Side-chain choices for a minibinder against a hydrogenase maturation protease

This site on a bacterial hydrogenase maturation protease poses a mixed chemical problem. Hydrophobic side chains lie among acidic, basic and small polar ones on a helical surface flanked by loops, so a binder must cover the oily patches without stranding polar groups away from water.

Target sequence: MIKTIYIFGNPDLDFDSLPFRILPELKKRFPKIDFETKDPNEELEMPEELVIIDTVKGIKQPHVFSKLSDLAGHPNISVHDFDLYSHLKLLEKLGRIKKIKIIGIPPSISESEAIEEVSLILRQTAKF

Starting binder, a helical protein of 63 residues: SLYMIARNYLENRGKISFSEAFQRFKRLFRKERGGNLTDKELEELFKIYVELWDIEMKYEANQ

Here is the predicted structure of the unmutated complex.
Amino acid sequence: MIKTIYIFGNPDLDFDSLPFRILPELKKRFPKIDFETKDPNEELEMPEELVIIDTVKGIKQPHVFSKLSDLAGHPNISVHDFDLYSHLKLLEKLGRIKKIKIIGIPPSISESEAIEEVSLILRQTAKF
Amino acid sequence: SLYMIARNYLENRGKISFSEAFQRFKRLFRKERGGNLTDKELEELFKIYVELWDIEMKYEANQ
């Protein structure tokens, strides 16, 4: 069961703020999930399954990435995501990541669309 | 910024050695983030930054 989800990005940048803007409603809908905002510079605890919400360019709808290599094949990563994905890729090379899911949110959709689509993803990935 | 060091290295390949670029990356990383990474781990991290930028630049060129 997913207990903690990390949210990365910069709420002060328009293209990178959508994950933060939908956060209050996600907390309301999923009170048993602990949503933690994180700076890429912070050390992460490595839970058995690491789940991240982040902005991903080049997709039309929210999408779940189960491997870091899936992002590398379509690298419309925001500037802030270089730090995050580089650090995560290092941890993967060091054998410190067991399982990862990245819920990518395109910057182009509305708050209401993001809330509904991410809620659907969370219901499908969390134990019911 | 750390990612700009990697981009500058790629843009100036042949003028700036990998070792020079890595030393700049390491100094900035230690200054801004500190932490427990060894020099070997930081070198691997810098290689990952360069790899990601190389992919991004090729994608932009093909658009």

All structures and binding outcomes described here are computed predictions, not measurements. Each mutant is built on and compared with the working design, the best sequence so far, which is initially the starting binder.

In the binder's third helix, I48 rests against target S86, K89 and L90, and W53 against target F82. Is I48->W/W53->V an upgrade over the working design?

Prediction: No, it is a downgrade. The mutant cannot be placed on the target with confidence. Tryptophan may crowd position 48, or valine may cover too little of target F82, but the effects cannot be separated.

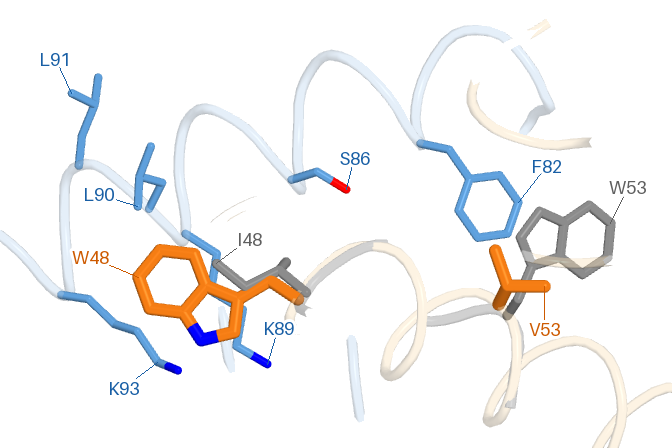
I48->W/W53->V overlaid on the earlier pose near target F82, S86, K89 and L90, with old side chains gray, new ones orange and target residues blue. Here and below, any dashes link polar atoms that lie close in one sampled model; the discussion ignores those that don't recur across predictions.

Binder loop residue N36 only grazes target E43, while L52 in the third helix lies against target F82 and S86. Is N36->R/L52->N a gain, a loss or a wash?

Prediction: A gain, and both substitutions enter the working design. R36 forms salt bridges with target E43 and E45, and N52 hydrogen-bonds to target S86 while staying against F82. Either the charge pairing or the new polar partner for serine could be responsible.

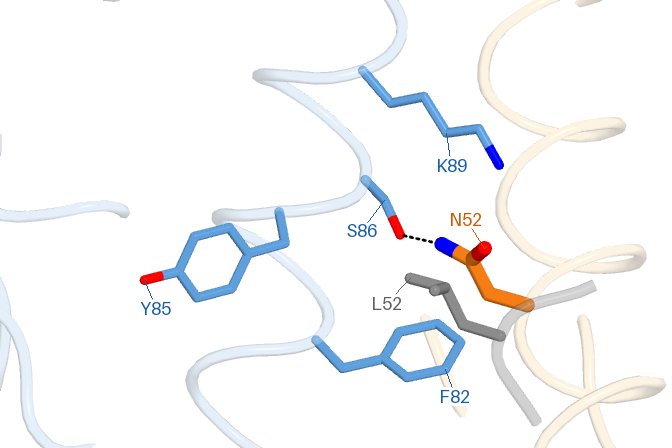
L52->N beside target F82, Y85, S86 and K89.

Binder I48 still sits against target S86, K89 and L90. If I48->F is introduced alone, does binding go down?

Prediction: Yes, modelled binding drops sharply, so I48 stays. No reliable bound arrangement emerges. Since phenylalanine is also hydrophobic, the likely trouble is the size and shape of its rigid ring.

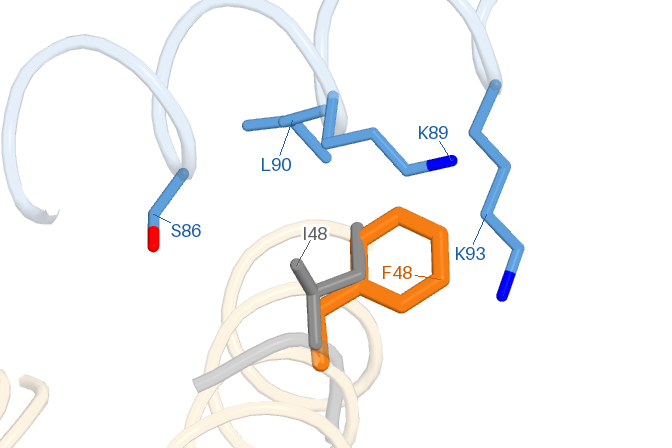
I48->F with target S86, K89, L90 and K93.

Binder G34, in a loop, just brushes target E43, and I48 meets target S86, K89 and L90. True or false: G34->R/I48->Q would favor binding.

Prediction: False; it is expected to disfavor binding strongly. With no trustworthy pose, there are no new contacts to interpret. Losing glycine's backbone freedom could hurt, as could putting an amide against target L90.

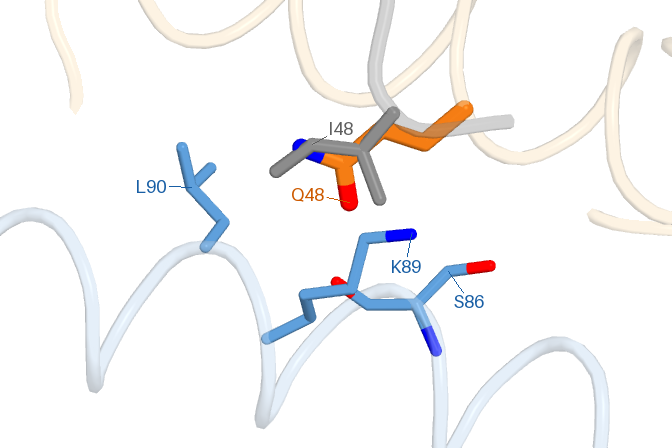
I48->Q with target S86, K89 and L90.

F29 in the binder's second helix has no consistent target contact, and E44 in the third forms a salt bridge with target K93. Does F29->Y/E44->L sacrifice binding strength?

Prediction: No, computed strength improves, and both substitutions are carried forward. Y29 hydrogen-bonds to target H87, while L44 settles against target L90 and K93. Binder L45 also gains contact with target H87, and binder I48 with target K93. Lysine has a long hydrocarbon stem, so covering it may be worth more than an exposed salt bridge, though the tyrosine may contribute too.

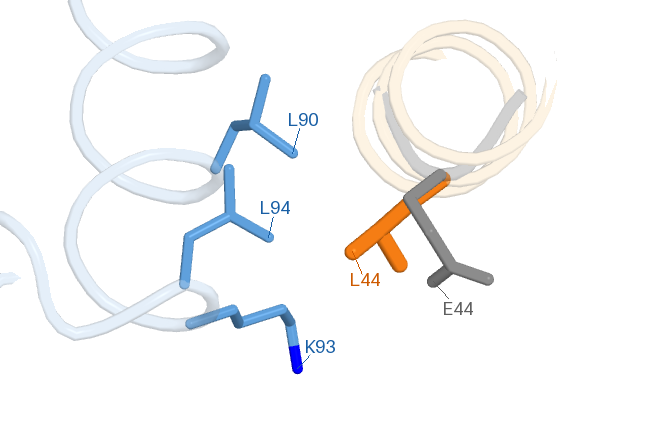
E44->L beside target L90, K93 and L94.

Farther along the third helix, binder E56 makes only glancing contact with target P75 and F82. Is E56->R an upgrade?

Prediction: Yes, it is an upgrade, and R56 joins the working design. It lies against target P75 and hydrogen-bonds to the backbone of target I77, while its own backbone bonds to that of target G73. Binder N52 now reaches target A72 and G73, and binder W53 reaches target V79. Arginine's length and hydrogen-bond donors probably help seat this end of the helix against the target loop.

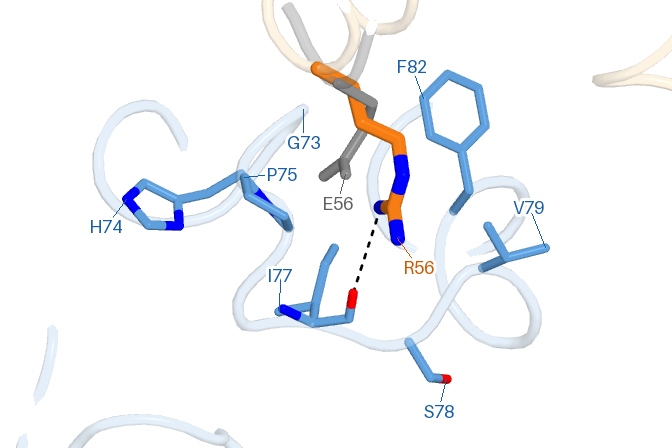
E56->R alongside target G73, P75, I77 and F82.

Binder R56 now engages target G73, P75 and I77. Is R56->Q a gain, a loss or a wash?

Prediction: A loss. Q56 scarcely reaches target P75, and the neighboring contacts that arrived with arginine disappear. Glutamine can donate hydrogen bonds, but it is shorter and uncharged, which may leave it unable to hold the loop.

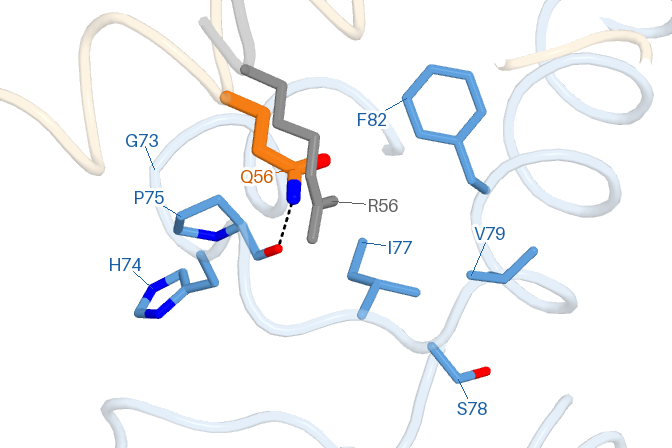
R56->Q near target G73, P75, I77 and V79.

Binder loop residue L37 leans on target L90, and R56 meets target G73, P75 and I77. Does binding go down with L37->N/R56->L?

Prediction: Yes, expected binding falls steeply. N37 merely skims target L44, and L56 finds no lasting partner. The mutant gives up both a hydrophobic contact and the hydrogen bonds to the loop, and either loss may matter.

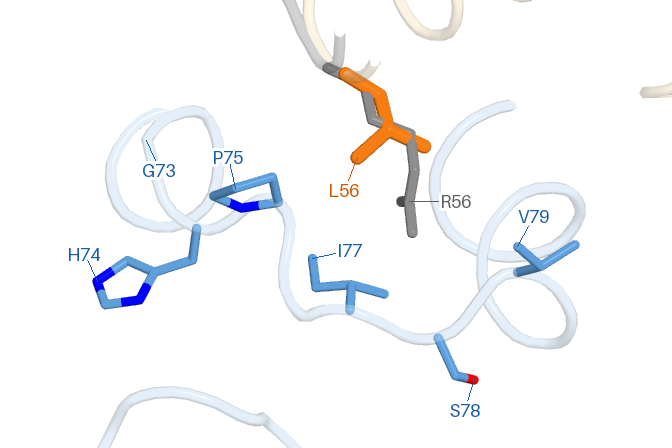
R56->L near target G73, H74, P75 and I77.

In the working design, Y29 now only brushes target H87, while R56 contacts target G73, P75 and I77. True or false: Y29->F/R56->Y would favor binding.

Prediction: False; modelled binding is much poorer. The binder shifts, putting F29 against target N41 and Y56 against target F82, and binder N52 leaves target A72 and G73. These aromatic contacts apparently cannot replace the hold on the loop, although neither substitution is tested alone.

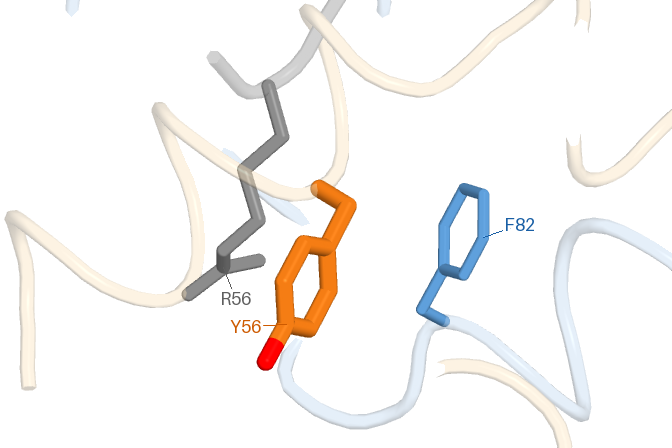
R56->Y beside target F82, with the earlier binder overlaid on the mutant's pose.

Binder L37 covers part of target L90, and R56 lies along target G73, P75 and I77. Does L37->S/R56->V sacrifice binding strength?

Prediction: Yes, a great deal of predicted strength is sacrificed. Neither new residue keeps a stable target contact, probably because both are too short. A new hydrogen bond from binder R33 to the backbone of target N41 does not compensate.

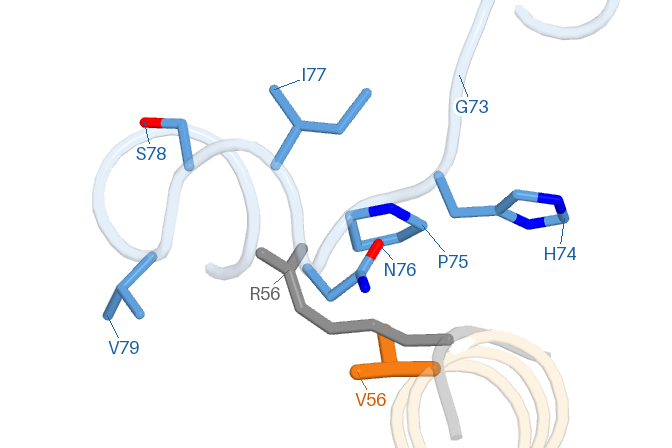
R56->V near target G73, P75, N76 and I77.

In the third helix, binder L45 touches target S86, H87 and L90. Binder Y49 touches target F82, D83 and S86, with a hydrogen bond to D83. Is L45->W/Y49->M an upgrade?

Prediction: No, it is a sideways move and is not kept. W45 retains leucine's partners and hydrogen-bonds to target S86, while M49 stays against target F82 and D83. The backbone of binder L2 and Y3 now bonds to that aspartate in place of Y49, but binder N52 loses its bond to target S86. Gains and losses seem to cancel.

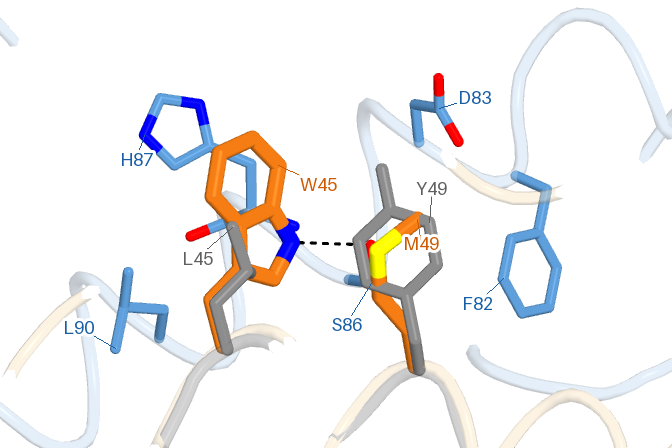
L45->W/Y49->M with target F82, D83, S86, H87 and L90.

Y3 in the binder's first helix rests on target V79 and F82, and I48 on target S86, K89, L90 and K93. Is Y3->F/I48->V a gain, a loss or a wash?

Prediction: A wash, leaving the working design unchanged. F3 keeps both partners, and V48 keeps all but target L90. This suggests that the hydroxyl at position 3 is dispensable and that a smaller branched hydrocarbon fits position 48.

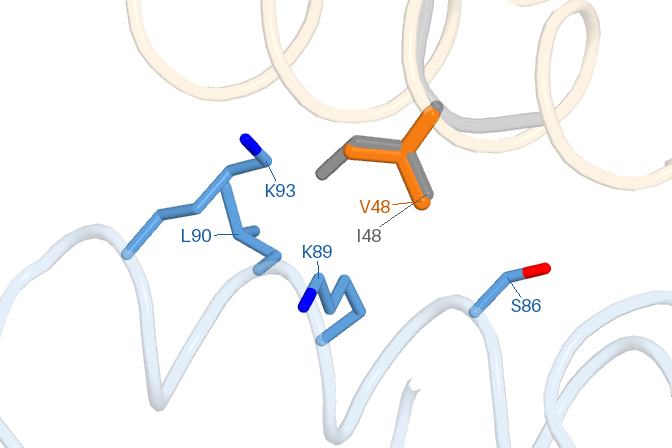
I48->V with target S86, K89, L90 and K93.

Binder E41, early in the third helix, touches target L94 and forms a salt bridge with R96, while binder I48 meets target S86, K89, L90 and K93. If E41->W/I48->Q is introduced, does binding go down?

Prediction: Yes, computed binding drops a long way. W41 spreads over target L90, L91, L94 and R96, and Q48 hydrogen-bonds to target K93. However, the salt bridge to target R96 is gone, and binder positions 37 and 48 both lose target L90. Both mutants containing Q48 fare badly, which casts suspicion on glutamine without isolating it.

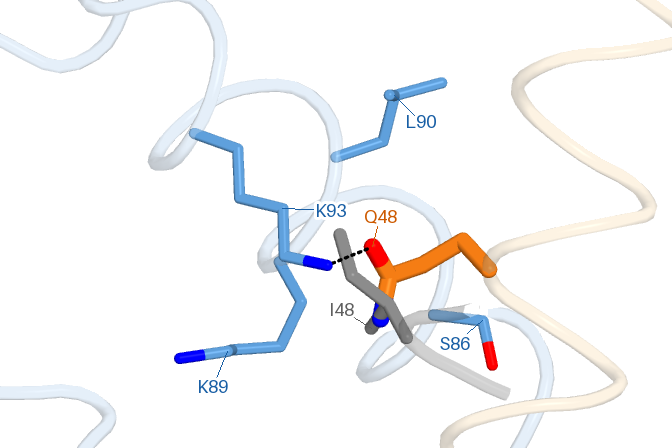
I48->Q among target S86, K89, L90 and K93.

Binder Y49 contacts target F82 and S86 and hydrogen-bonds to D83, while E60, late in the third helix, hardly reaches target P75. True or false: Y49->M/E60->Y would favor binding.

Prediction: False; expected binding is about the same, and neither substitution is adopted. M49 lies against target F82 and D83, and Y60 against target P75. The backbone of binder Y3 again bonds to target D83, perhaps making up for the missing hydroxyl.

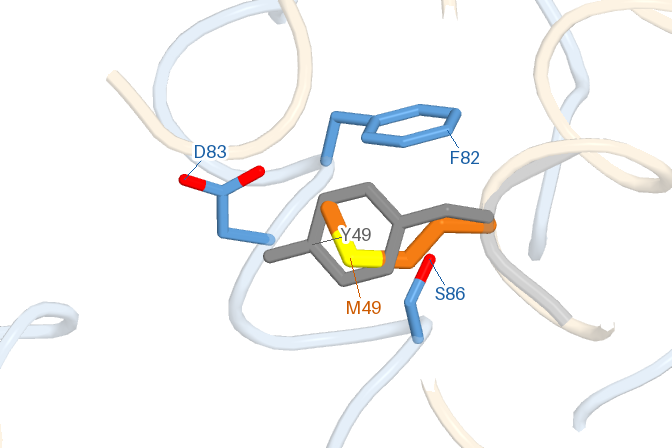
Y49->M beside target F82, D83 and S86.

Binder loop residue R36 lies against target E43 and forms a salt bridge with it. Does R36->T sacrifice binding strength?

Prediction: No, modelled strength is roughly preserved, though the working design keeps R36. T36 hydrogen-bonds to the same glutamate, so a neutral donor appears to serve about as well as a positive charge.

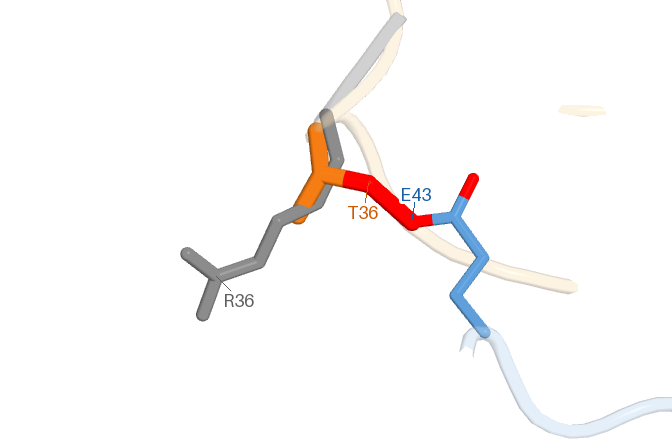
R36->T beside target E43.

Binder R56 rests on target P75 and bonds to the target backbone at G73 and I77. Is R56->K an upgrade?

Prediction: No, it is a downgrade. K56 only grazes target G73 and V79, and binder W53 loses target V79. Positive charge alone seems insufficient, which points to arginine's reach and its flat guanidinium group with several hydrogen-bond donors.

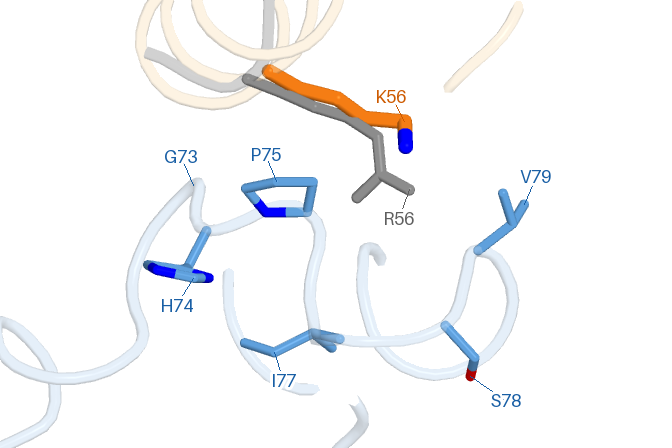
R56->K near target G73, P75, I77 and V79.

Binder I55, in the third helix, sits against target G73. Is I55->L a gain, a loss or a wash?

Prediction: A wash, so I55 stays. L55 makes only faint contact with target A72 and G73, suggesting that close packing here contributes little.

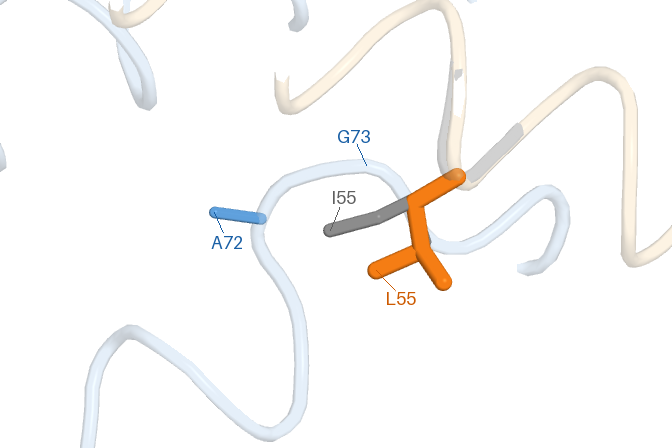
I55->L beside target A72 and G73.

The best design overall carries F29->Y/N36->R/E44->L/L52->N/E56->R. It is predicted to bind far better than the starting binder, and its interface is modelled with confidence.

Final sequence: SLYMIARNYLENRGKISFSEAFQRFKRLYRKERGGRLTDKELELLFKIYVENWDIRMKYEANQ

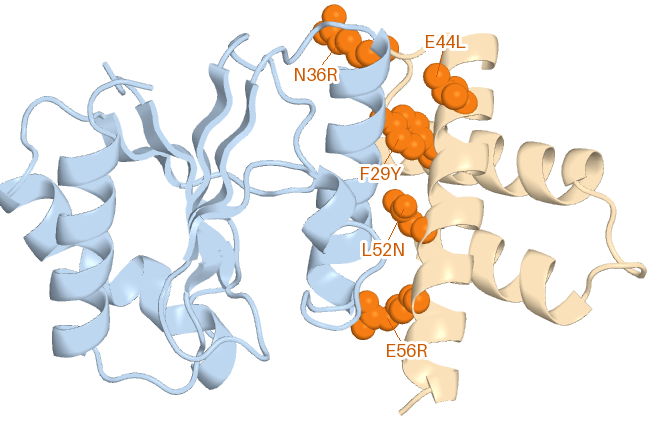
The whole final complex, with the target pale blue, the binder pale orange and side chains that differ from the start shown as orange spheres.

The predictions favor a binder whose third helix lays hydrophobic side chains along the target's helical face and offers hydrogen bonds to the adjoining loop. The clearest preference is for arginine at binder position 56, beside target G73, P75 and I77. Glutamate, glutamine and lysine each do worse there, and mutants containing leucine, valine or tyrosine do far worse, though each has a second substitution. Binder position 48 favors a compact branched hydrocarbon, isoleucine or apparently valine.

Around target L90, the favored design places leucines at binder positions 37, 44 and 45, and it covers target V79 and F82 with aromatic rings at positions 3 and 53. Polar partners complete the interface: binder R33 with target N41 and D83, binder E41 with target R96, binder N52 with target S86, and a donor at position 36 with target E43. Most of these contributions are not isolated, and binder positions 36, 45, 49, 55 and 60 appear to allow some variation. The predictions argue against replacing R56 or putting an aromatic ring at position 48 and, less certainly, against glutamine at 48 or a small polar residue at 37.